Mutating an antibody against ribosomal protein uL29

The target is large ribosomal subunit protein uL29 from the Cyanobacteriota/Melainabacteria group.

Target sequence: MKLQELRDLTIEELEAKVISLRKELFDLRIKKATYKLDNTSEISKKRRIIAQIKTVVKQKHLQLAK

Starting antibody Fv: VH: QVQLQESGGDLVKPGGSLRLSCAASGFTFSIYDMNWVRQAPGKGLEWLSSINRIFGTTNYADSVKGRFTISRDNAKNSLYLQMNSLRAEDTAVYYCARTFDDSDYGDGLDYWGQGTLVTVSS VL: QSALTQPPSASGSPGQSVTISCTGTSSDVRNLNIVSWYQQHPGKAPKLMIYEESKRPSGVPDRFSGSKSGNTASLTVSGLQAEDEADYFCSSLIELYVLVFGGGTKLTVL

Folding the sequences together gives this model.
């Protein structure tokens, strides 16, 4: 997902995305452990999106504190 | 500089109620999920509850579900634990703890208060 | 009592390495999914040492390392120092936002 698309979302929408992505990551970890699947690329993509969201949310909070 | 300070621990009789508070400073409280964890004297750690930073969604350990209520007030930088129907096995030091922001899964508790003692005794 | 099993004690001499284990139930790998480790000195609050099985928060020395294989997570403390004498707890994320702790291991530096 492009960084500008994330900046267009509200903090509430971004946090809902984090919860959804964390659930997907949790399920992928269980599948990897249970079935020994190679889903490393999928996990890495979702972790990157979460990191981008954290950055955008912090920027929005700093802007609101001004 | 991050500080968490619990208060409200006391001696109460079985069946009683008590409300704990946790005052946060040195960080932006409203962007962190928060937790309560307890430790009975001479025993291990028991995670009790968590609360989400934005939605206020709560989770509870089975041992306290229905009796304890976690809440937060972001304007006051405060976390609360309402404890009802207290039992002798609830005797413990109660810690508030912050969820580690660098974890992608919401695991890990990176800062803890010093704890407040709750004693439930006849 | 705990869903996660740790040995009650461990020991080593200064400069040596000690490994502390944390084992989930053998029938359900979900009980040991995303593992963290905590150090607790007497009378003090716990300190986060390891998260996501093997990552260290800023300020934790690299002589503390973590790993996971199958249903067992391990904390290794190398180059033991006197201040490493403490209780060590593992934790696992058993559902999203739901944690459990192991029973703890008392590490003695001889």
């Amino acid at each position: 997902m492009k960084l500008q698309e994330l900046r267009d979302l509200t903090i509430e929408e971004l946090e809902a995305k984090v919860i959804s992505l964390r659930k997907e990551l949790f399920d992928l970890r269980i599948k990897k452990a249970t079935y020994k699947l190679d889903n490393t690329s999928e996990i890495s993509k979702k972790r990157r999106i979460i990191a981008q969201i954290k950055t955008v949310v912090k920027q929005k909070h700093l802007q609101l504190a001004k | 500089q991050v500080q968490l300070q619990e208060s409200g621990g006391d001696l109460v009789k079985p069946g009683g109620s008590l409300r704990l508070s946790c005052a946060a400073s040195g960080f932006t409280f409203s962007i962190y999920d928060m937790n309560w964890v307890r430790q009975a004297p001479g025993k291990g750690l028991e995670w009790l509850s968590s609360i989400n930073r934005i939605f206020g969604t709560t989770n509870y350990a089975d041992s306290v579900k229905g009796r304890f209520t976690i809440s937060r007030d972001n304007a006051k930088n405060s976390l609360y634990l309402q404890m009802n129907s207290l039992r002798a096995e609830d005797t413990a030091v109660y810690y508030c703890a912050r969820t580690f922001d660098d974890s992608d899964y919401g695991d890990g508790l990176d800062y803890w208060g010093q704890g407040t003692l709750v004693t439930v005794s006849s | 009592q705990s869903a996660l099993t740790q040995p009650p004690s461990a020991s080593g001499s200064p400069g040596q390495s000690v490994t502390i284990s944390c084992t989930g139930t053998s029938s359900d790998v979900r009980n040991l999914n995303i593992v963290s480790w905590y150090q607790q000195h007497p009378g003090k609050a716990p300190k986060l040492m390891i998260y996501e099985e093997s990552k260290r928060p800023s300020g934790v020395p690299d002589r503390f390392s973590g790993s996971k294989s199958g249903n067992t997570a391990s904390l290794t403390v190398s180059g033991l120092q006197a201040e490493d004498e403490a209780d060590y707890f593992c934790s696992s994320l058993i559902e999203l936002y739901v944690l459990v702790f192991g029973g703890g291991t008392k590490l003695t530096v001889l």

All structures and outcomes here are computed, so they are plausible predictions that no measurement has checked.

Round 1 changes N to G at position H:52, D to E at H:102 and S to R at H:103. (H: and L: mark the antibody's heavy and light chains, each numbered sequentially; target residues have no prefix.) H:N52 grazes I19, H:D102 grazes K54, and H:S103 makes backbone hydrogen bonds with R22 and K54. Predicted affinity falls, so the starting design remains the incumbent, the best so far. H:R103 loses the K54 bond, and its positive charge probably suits these basic neighbors poorly.

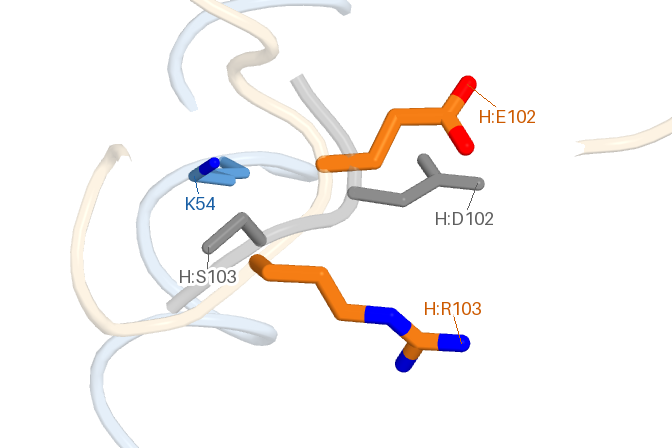
S to R at H:103 and D to E at H:102 near K54, with old side chains gray, new ones orange and target residues blue. Dashes in these pictures mark polar contacts in a single prediction; the text goes by what most predictions agree on, which may be fewer bonds.

Round 2 tries I to L at H:54, F to V at H:55 and E to L at L:53. H:I54 rests against I11 and E15, H:F55 covers E12, E15, A16 and I19, and L:E53 forms a salt bridge with R29. The variant comes out behind in the prediction. Neither H:V55 nor L:L53 holds a lasting contact, so lost packing and lost charge pairing may both contribute.

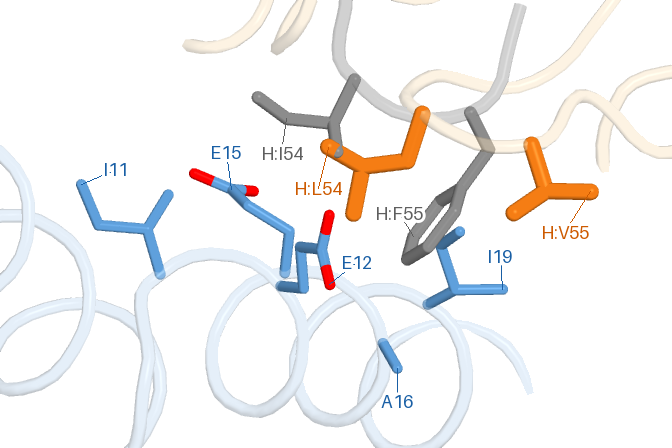
I to L at H:54 and F to V at H:55, with I11, E12, E15, A16 and I19.

Round 3 changes N to L at L:33, E to Y at L:53 and L to F at L:96. L:N33 touches F26 and has a backbone hydrogen bond with R29, L:E53 pairs with R29, and L:L96 lies against R22 and K23. Predicted affinity holds about level, and the incumbent stays. L:Y53 hydrogen-bonds to R29 and L:F96 adds I19 and F26, but H:F55 loses E15 and I19, perhaps cancelling the gains.

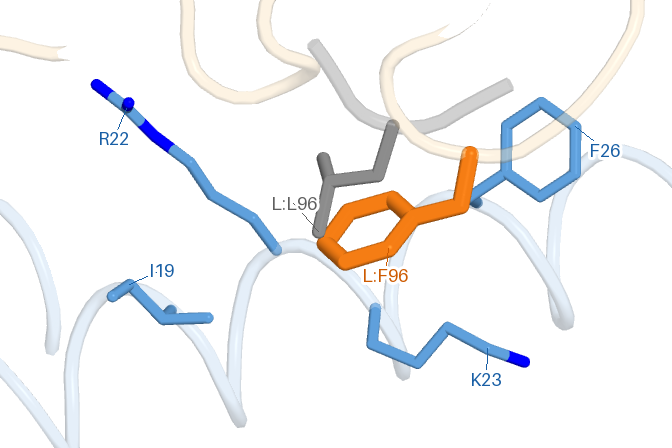
L to F at L:96, with I19, R22, K23 and F26.

Round 4 brings I to V at H:31, R to K at H:53 and F to M at H:55. H:I31 touches the target's H61, H:R53 pairs with E15 close to the like-charged R22, and H:F55 lies along the helix from E12 to I19. The mutations are predicted to diminish binding. H:V31 and H:K53 keep their partners, but H:M55 only brushes I19, making the missing ring a likely cause.

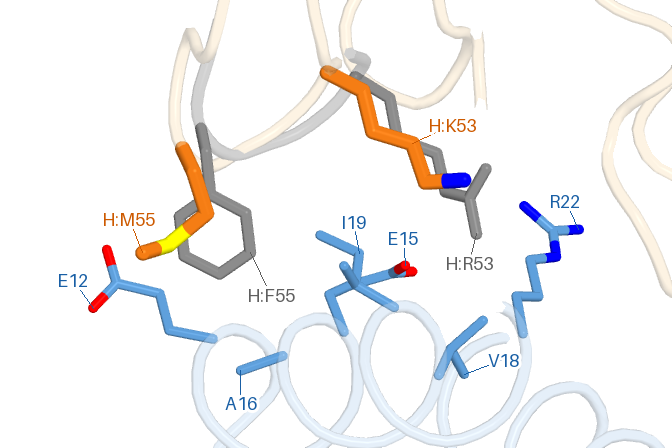
R to K at H:53 and F to M at H:55, with E12, E15, I19 and R22.

Round 5 combines I to L at H:54, F to I at H:55 and N to Q at L:33. The old heavy-chain pair covers the patch from I11 to I19, while L:N33 meets F26 and R29. The prediction is roughly a tie, and nothing is kept. H:I55 has no stable partner, and L:Q33 trades F26 for I30. The contacts do not explain why the thinner packing costs so little.

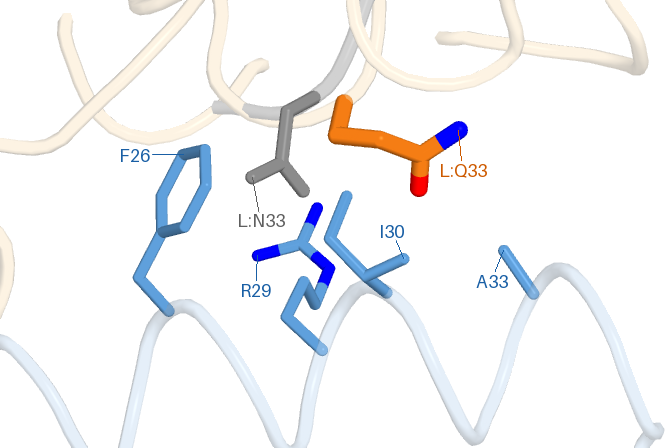
N to Q at L:33, with F26, R29, I30 and A33.

Round 6 changes G to D at H:106, N to Y at L:33 and E to L at L:53. H:G106 skims R22, L:N33 contacts F26 and R29, and L:E53 pairs with R29. Predicted affinity falls. H:D106 gains a salt bridge with R22 and L:Y33 lies against R29 and A33, but losing the polar bonds to R29 may outweigh this.

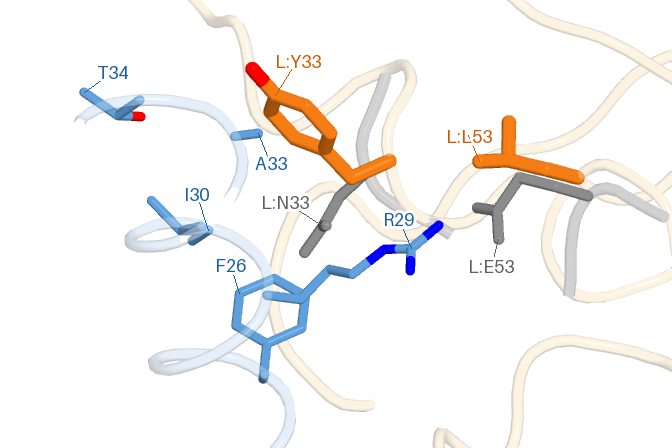
N to Y at L:33 and E to L at L:53, with F26, R29 and A33.

Round 7 tests R to N at H:53, D to P at H:102 and S to A at H:103. H:R53 pairs with E15, H:D102 grazes K54, and H:S103 bonds with R22 and K54. This variant comes out far behind in the prediction. It cannot be placed reliably, so its contacts are unknown. Asparagine cannot form a salt bridge, and proline restricts a loop's backbone; either could matter.

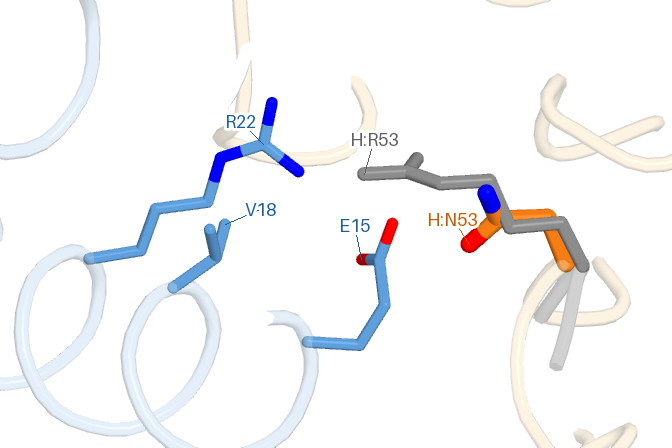
R to N at H:53, overlaid on the incumbent's pose, with E15, V18 and R22.

Round 8 makes D to S at H:101, D to Q at H:104 and N to R at L:33. H:D101 forms a salt bridge with K58, H:D104 does so with R47 and K54, and L:N33 meets F26 and R29. Predicted affinity falls sharply, and the modelled arrangement is uncertain. Removing acids while adding an arginine probably matches this positive surface badly.

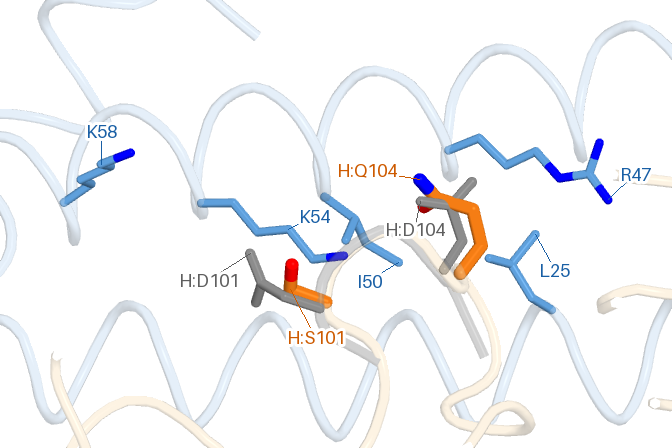
D to Q at H:104 and D to S at H:101, with R47, K54 and K58.

Round 9 changes S to N at H:103, E to Y at L:53 and Y to H at L:97. H:S103 bonds with R22 and K54, L:E53 pairs with R29, and L:Y97 leans on R22. The set is predicted to diminish binding. H:N103 keeps only R22, the new light-chain residues disengage, and L:E52 loses its salt bridge with R47, so the cost may be shared.

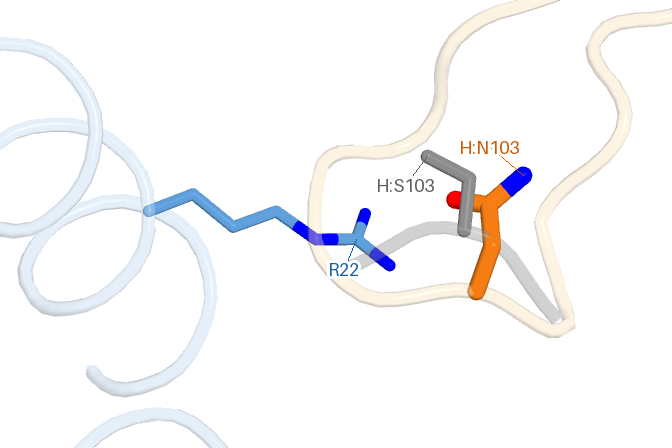
S to N at H:103 beside R22.

Round 10 tries D to A at H:33, D to S at H:101 and E to Q at L:95. H:D33 and L:E95 lightly touch R22 and F26 respectively, while H:D101 bonds with K54 and pairs with K58. Predicted affinity falls steeply. H:S101 keeps the backbone bond with K54 but loses the salt bridge. Each mutation removes a negative charge, plausibly reducing attraction to the basic target.

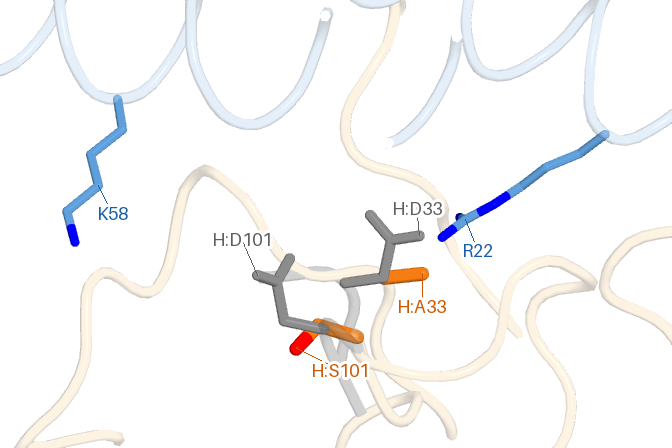
D to S at H:101 and D to A at H:33, with R22 and K58.

Round 11 combines I to L at H:54, F to L at H:55 and G to D at H:106. The old residues at H:54 and H:55 cover the patch from I11 to I19, and H:G106 skims R22. The design comes out behind in the prediction. H:D106 forms salt bridges with R22 and K54, while H:L55 loses A16 and I19. The new charge pairs may not repay the lost packing or glycine's flexibility.

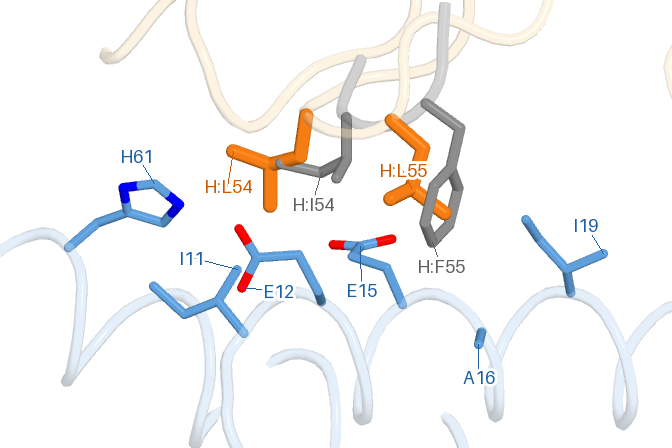
F to L at H:55 and I to L at H:54, with target residues I11, E15, A16, I19 and H61.

Round 12 changes S to P at H:103, Y to Q at H:105 and L to S at L:96. H:S103 bonds with R22 and K54, H:Y105 rests on L25 and R29, and L:L96 on R22 and K23. Predicted affinity falls. H:P103 and H:Q105 make only glancing contacts and L:S96 keeps just K23, suggesting that the lost bonds and nonpolar bulk were useful.

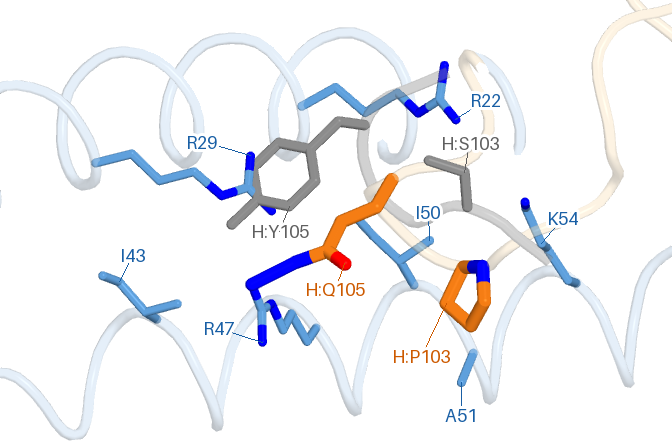
Y to Q at H:105 and S to P at H:103, with R22, R29, R47 and K54.

Round 13 brings D to T at H:102, V to Y at L:29 and E to W at L:95. H:D102 grazes K54, L:V29 has no regular partner, and L:E95 brushes F26. The mutations are predicted to boost binding, and this design becomes the incumbent. H:T102 gains a backbone hydrogen bond with K54, the longer L:Y29 reaches T34, and L:W95 still only brushes F26. Elsewhere, H:N52 gains a hydrogen bond to E15. Recruiting underused positions probably helps, though no mutation can be credited alone.

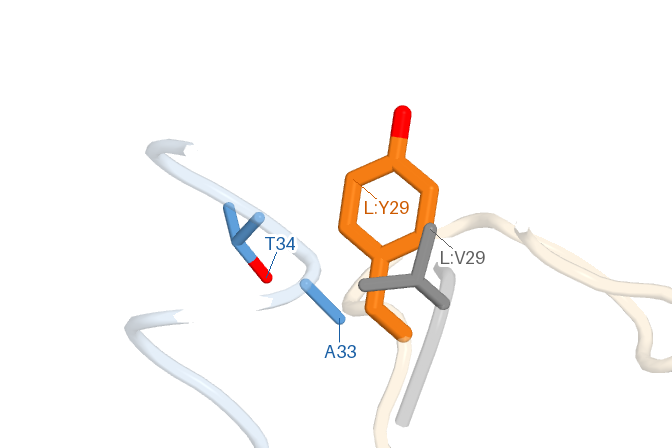
V to Y at L:29, with A33 and T34.

Round 14 gives the new incumbent I to L at L:34, E to Y at L:53 and L to A at L:93. Here L:I34 presses against R29, L:E53 pairs with it, and L:L93 grazes F26. The variant comes out far behind in the prediction, with no trustworthy placement. The mutations may disturb the surface that cradles F26 and R29.

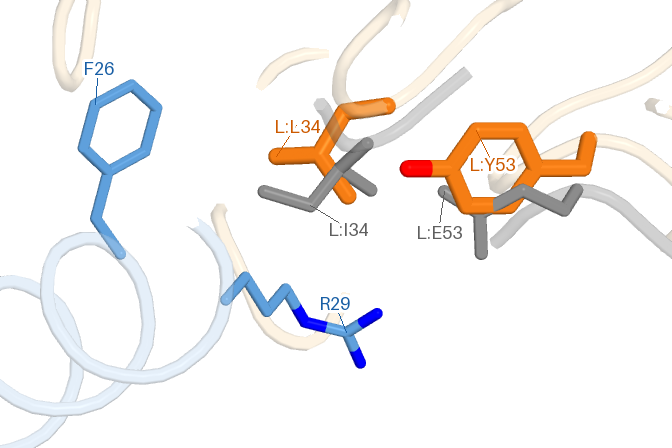
I to L at L:34 and E to Y at L:53, with F26 and R29.

Round 15 tests D to Y at H:104, D to H at L:28 and Y to V at L:97. H:D104 engages R22, R47 and K54, L:D28 skims I30 and T34, and L:Y97 touches I19 and hydrogen-bonds to R22. Predicted affinity falls greatly, and no dependable contacts can be read. One possibility is that tyrosine is too bulky for the space by R47 and K54.

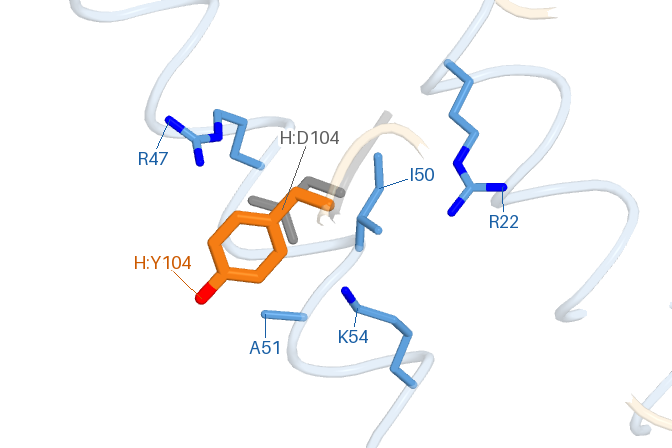
D to Y at H:104, overlaid on the incumbent's pose, with R22, R47, I50 and K54.

Round 16 changes D to Q at H:104, N to K at L:33 and W to A at L:95. H:D104 pairs with R47 and K54, L:N33 hydrogen-bonds with F26 and R29, and L:W95 brushes F26. The set is predicted to diminish binding severely. H:Q104 lies against R47 and I50 without salt bridges, and L:K33 touches F26 and I30 without hydrogen bonds. These combined losses, with added positive charge near R29, may be responsible.

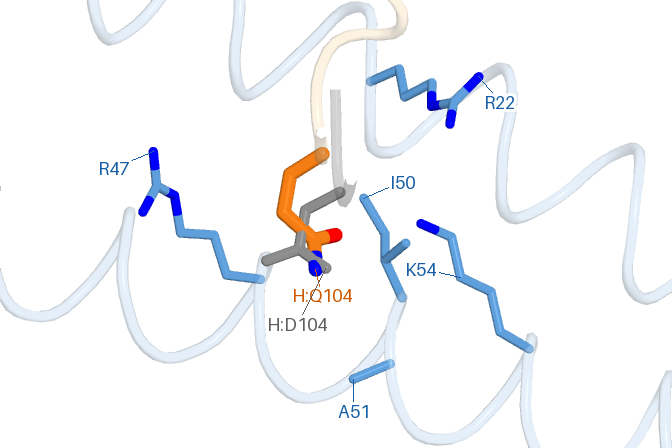
D to Q at H:104, with R22, R47, I50 and K54.

Round 17 makes N to R at L:33, E to V at L:53 and L to P at L:99. L:N33 and L:E53 both hold R29, while L:L99 has no consistent target contact. The design lands far behind in the prediction, and its position on the target is unresolved. Repulsion near R29 or a loop distorted by proline could explain this.

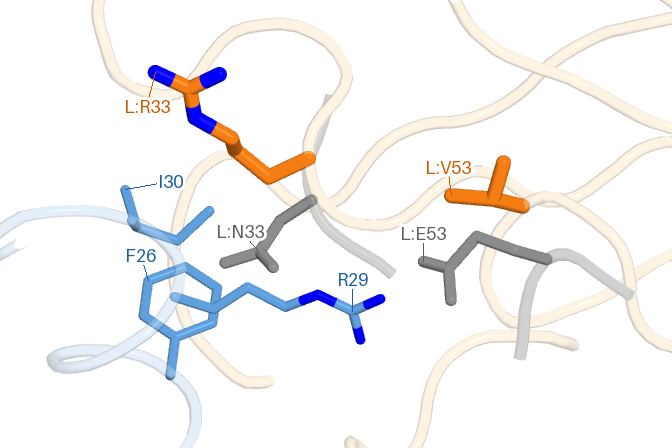
N to R at L:33 and E to V at L:53, with F26, R29 and I30.

Round 18 tries F to I at H:55, D to A at H:104 and Y to L at L:97. H:F55 covers E12, E15, A16 and I19, H:D104 engages R22, R47 and K54, and L:Y97 meets I19 and R22. Predicted affinity rises, making this the incumbent. H:I55 keeps E15 and A16, H:A104 loses the salt bridges but retains the R22 backbone bond and R47 packing, and L:L97 disengages. New packing of H:I31 against K58, L:W95 against K23 and L:L96 against I19 may compensate, though the contacts do not fully explain the gain.

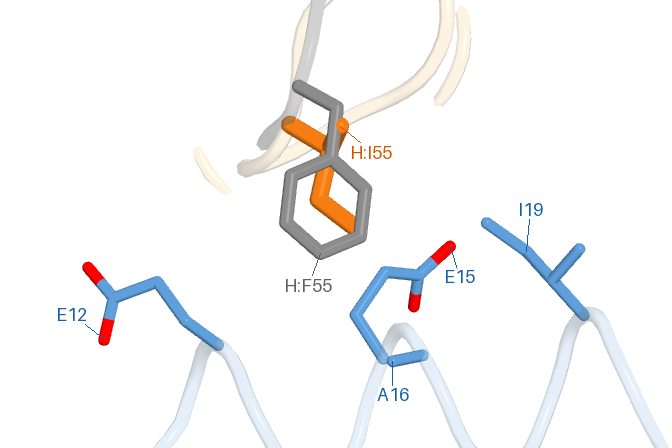
F to I at H:55, with E12, E15, A16 and I19.

The best design overall carries the mutations of rounds 13 and 18: H:I55, H:T102, H:A104, L:Y29, L:W95 and L:L97. It comes out far ahead of the start in the prediction, with a confidently modelled interface.

Final sequence: VH: QVQLQESGGDLVKPGGSLRLSCAASGFTFSIYDMNWVRQAPGKGLEWLSSINRIIGTTNYADSVKGRFTISRDNAKNSLYLQMNSLRAEDTAVYYCARTFDTSAYGDGLDYWGQGTLVTVSS VL: QSALTQPPSASGSPGQSVTISCTGTSSDYRNLNIVSWYQQHPGKAPKLMIYEESKRPSGVPDRFSGSKSGNTASLTVSGLQAEDEADYFCSSLIWLLVLVFGGGTKLTVL

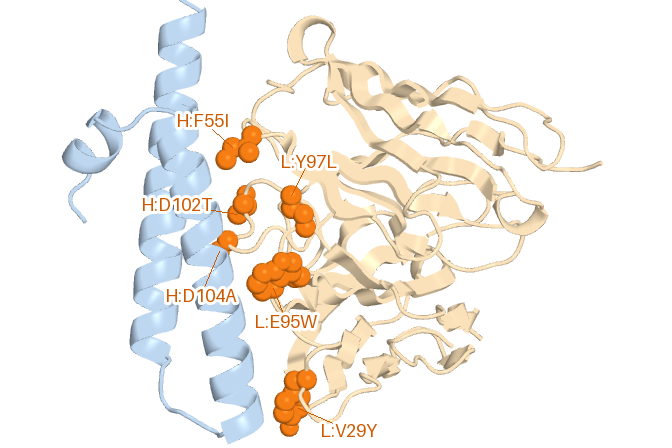
The final complex, with the target pale blue, the antibody pale orange and side chains that differ from the start as orange spheres.

The predictions favor a binder that meets this helical, largely basic surface with well-placed acids: H:D101 for K58, L:E52 for R47 and L:E53 for R29. Around F26 and R29, they favor a neutral hydrogen-bonding residue, L:N33, supported by nonpolar or aromatic side chains at L:34, L:93 and H:105. L:Y29 extends the packing to A33 and T34, while L:W95 and L:L96 cover the area around K23. The acidic E15 takes a hydrogen bond from H:N52 and a salt bridge from H:R53, beside isoleucine at H:54 and isoleucine or phenylalanine at H:55.

They disfavor designs that put a positive charge at L:33, remove several acids together, or replace H:S103 or H:G106. Salt bridges alone are a poor guide: designs adding them at H:106 come out behind, and the best design gives them up at H:104. That position seems to prefer a compact side chain, alanine or aspartate, over glutamine or tyrosine. Because every round changes several residues, these preferences are inferences from combinations.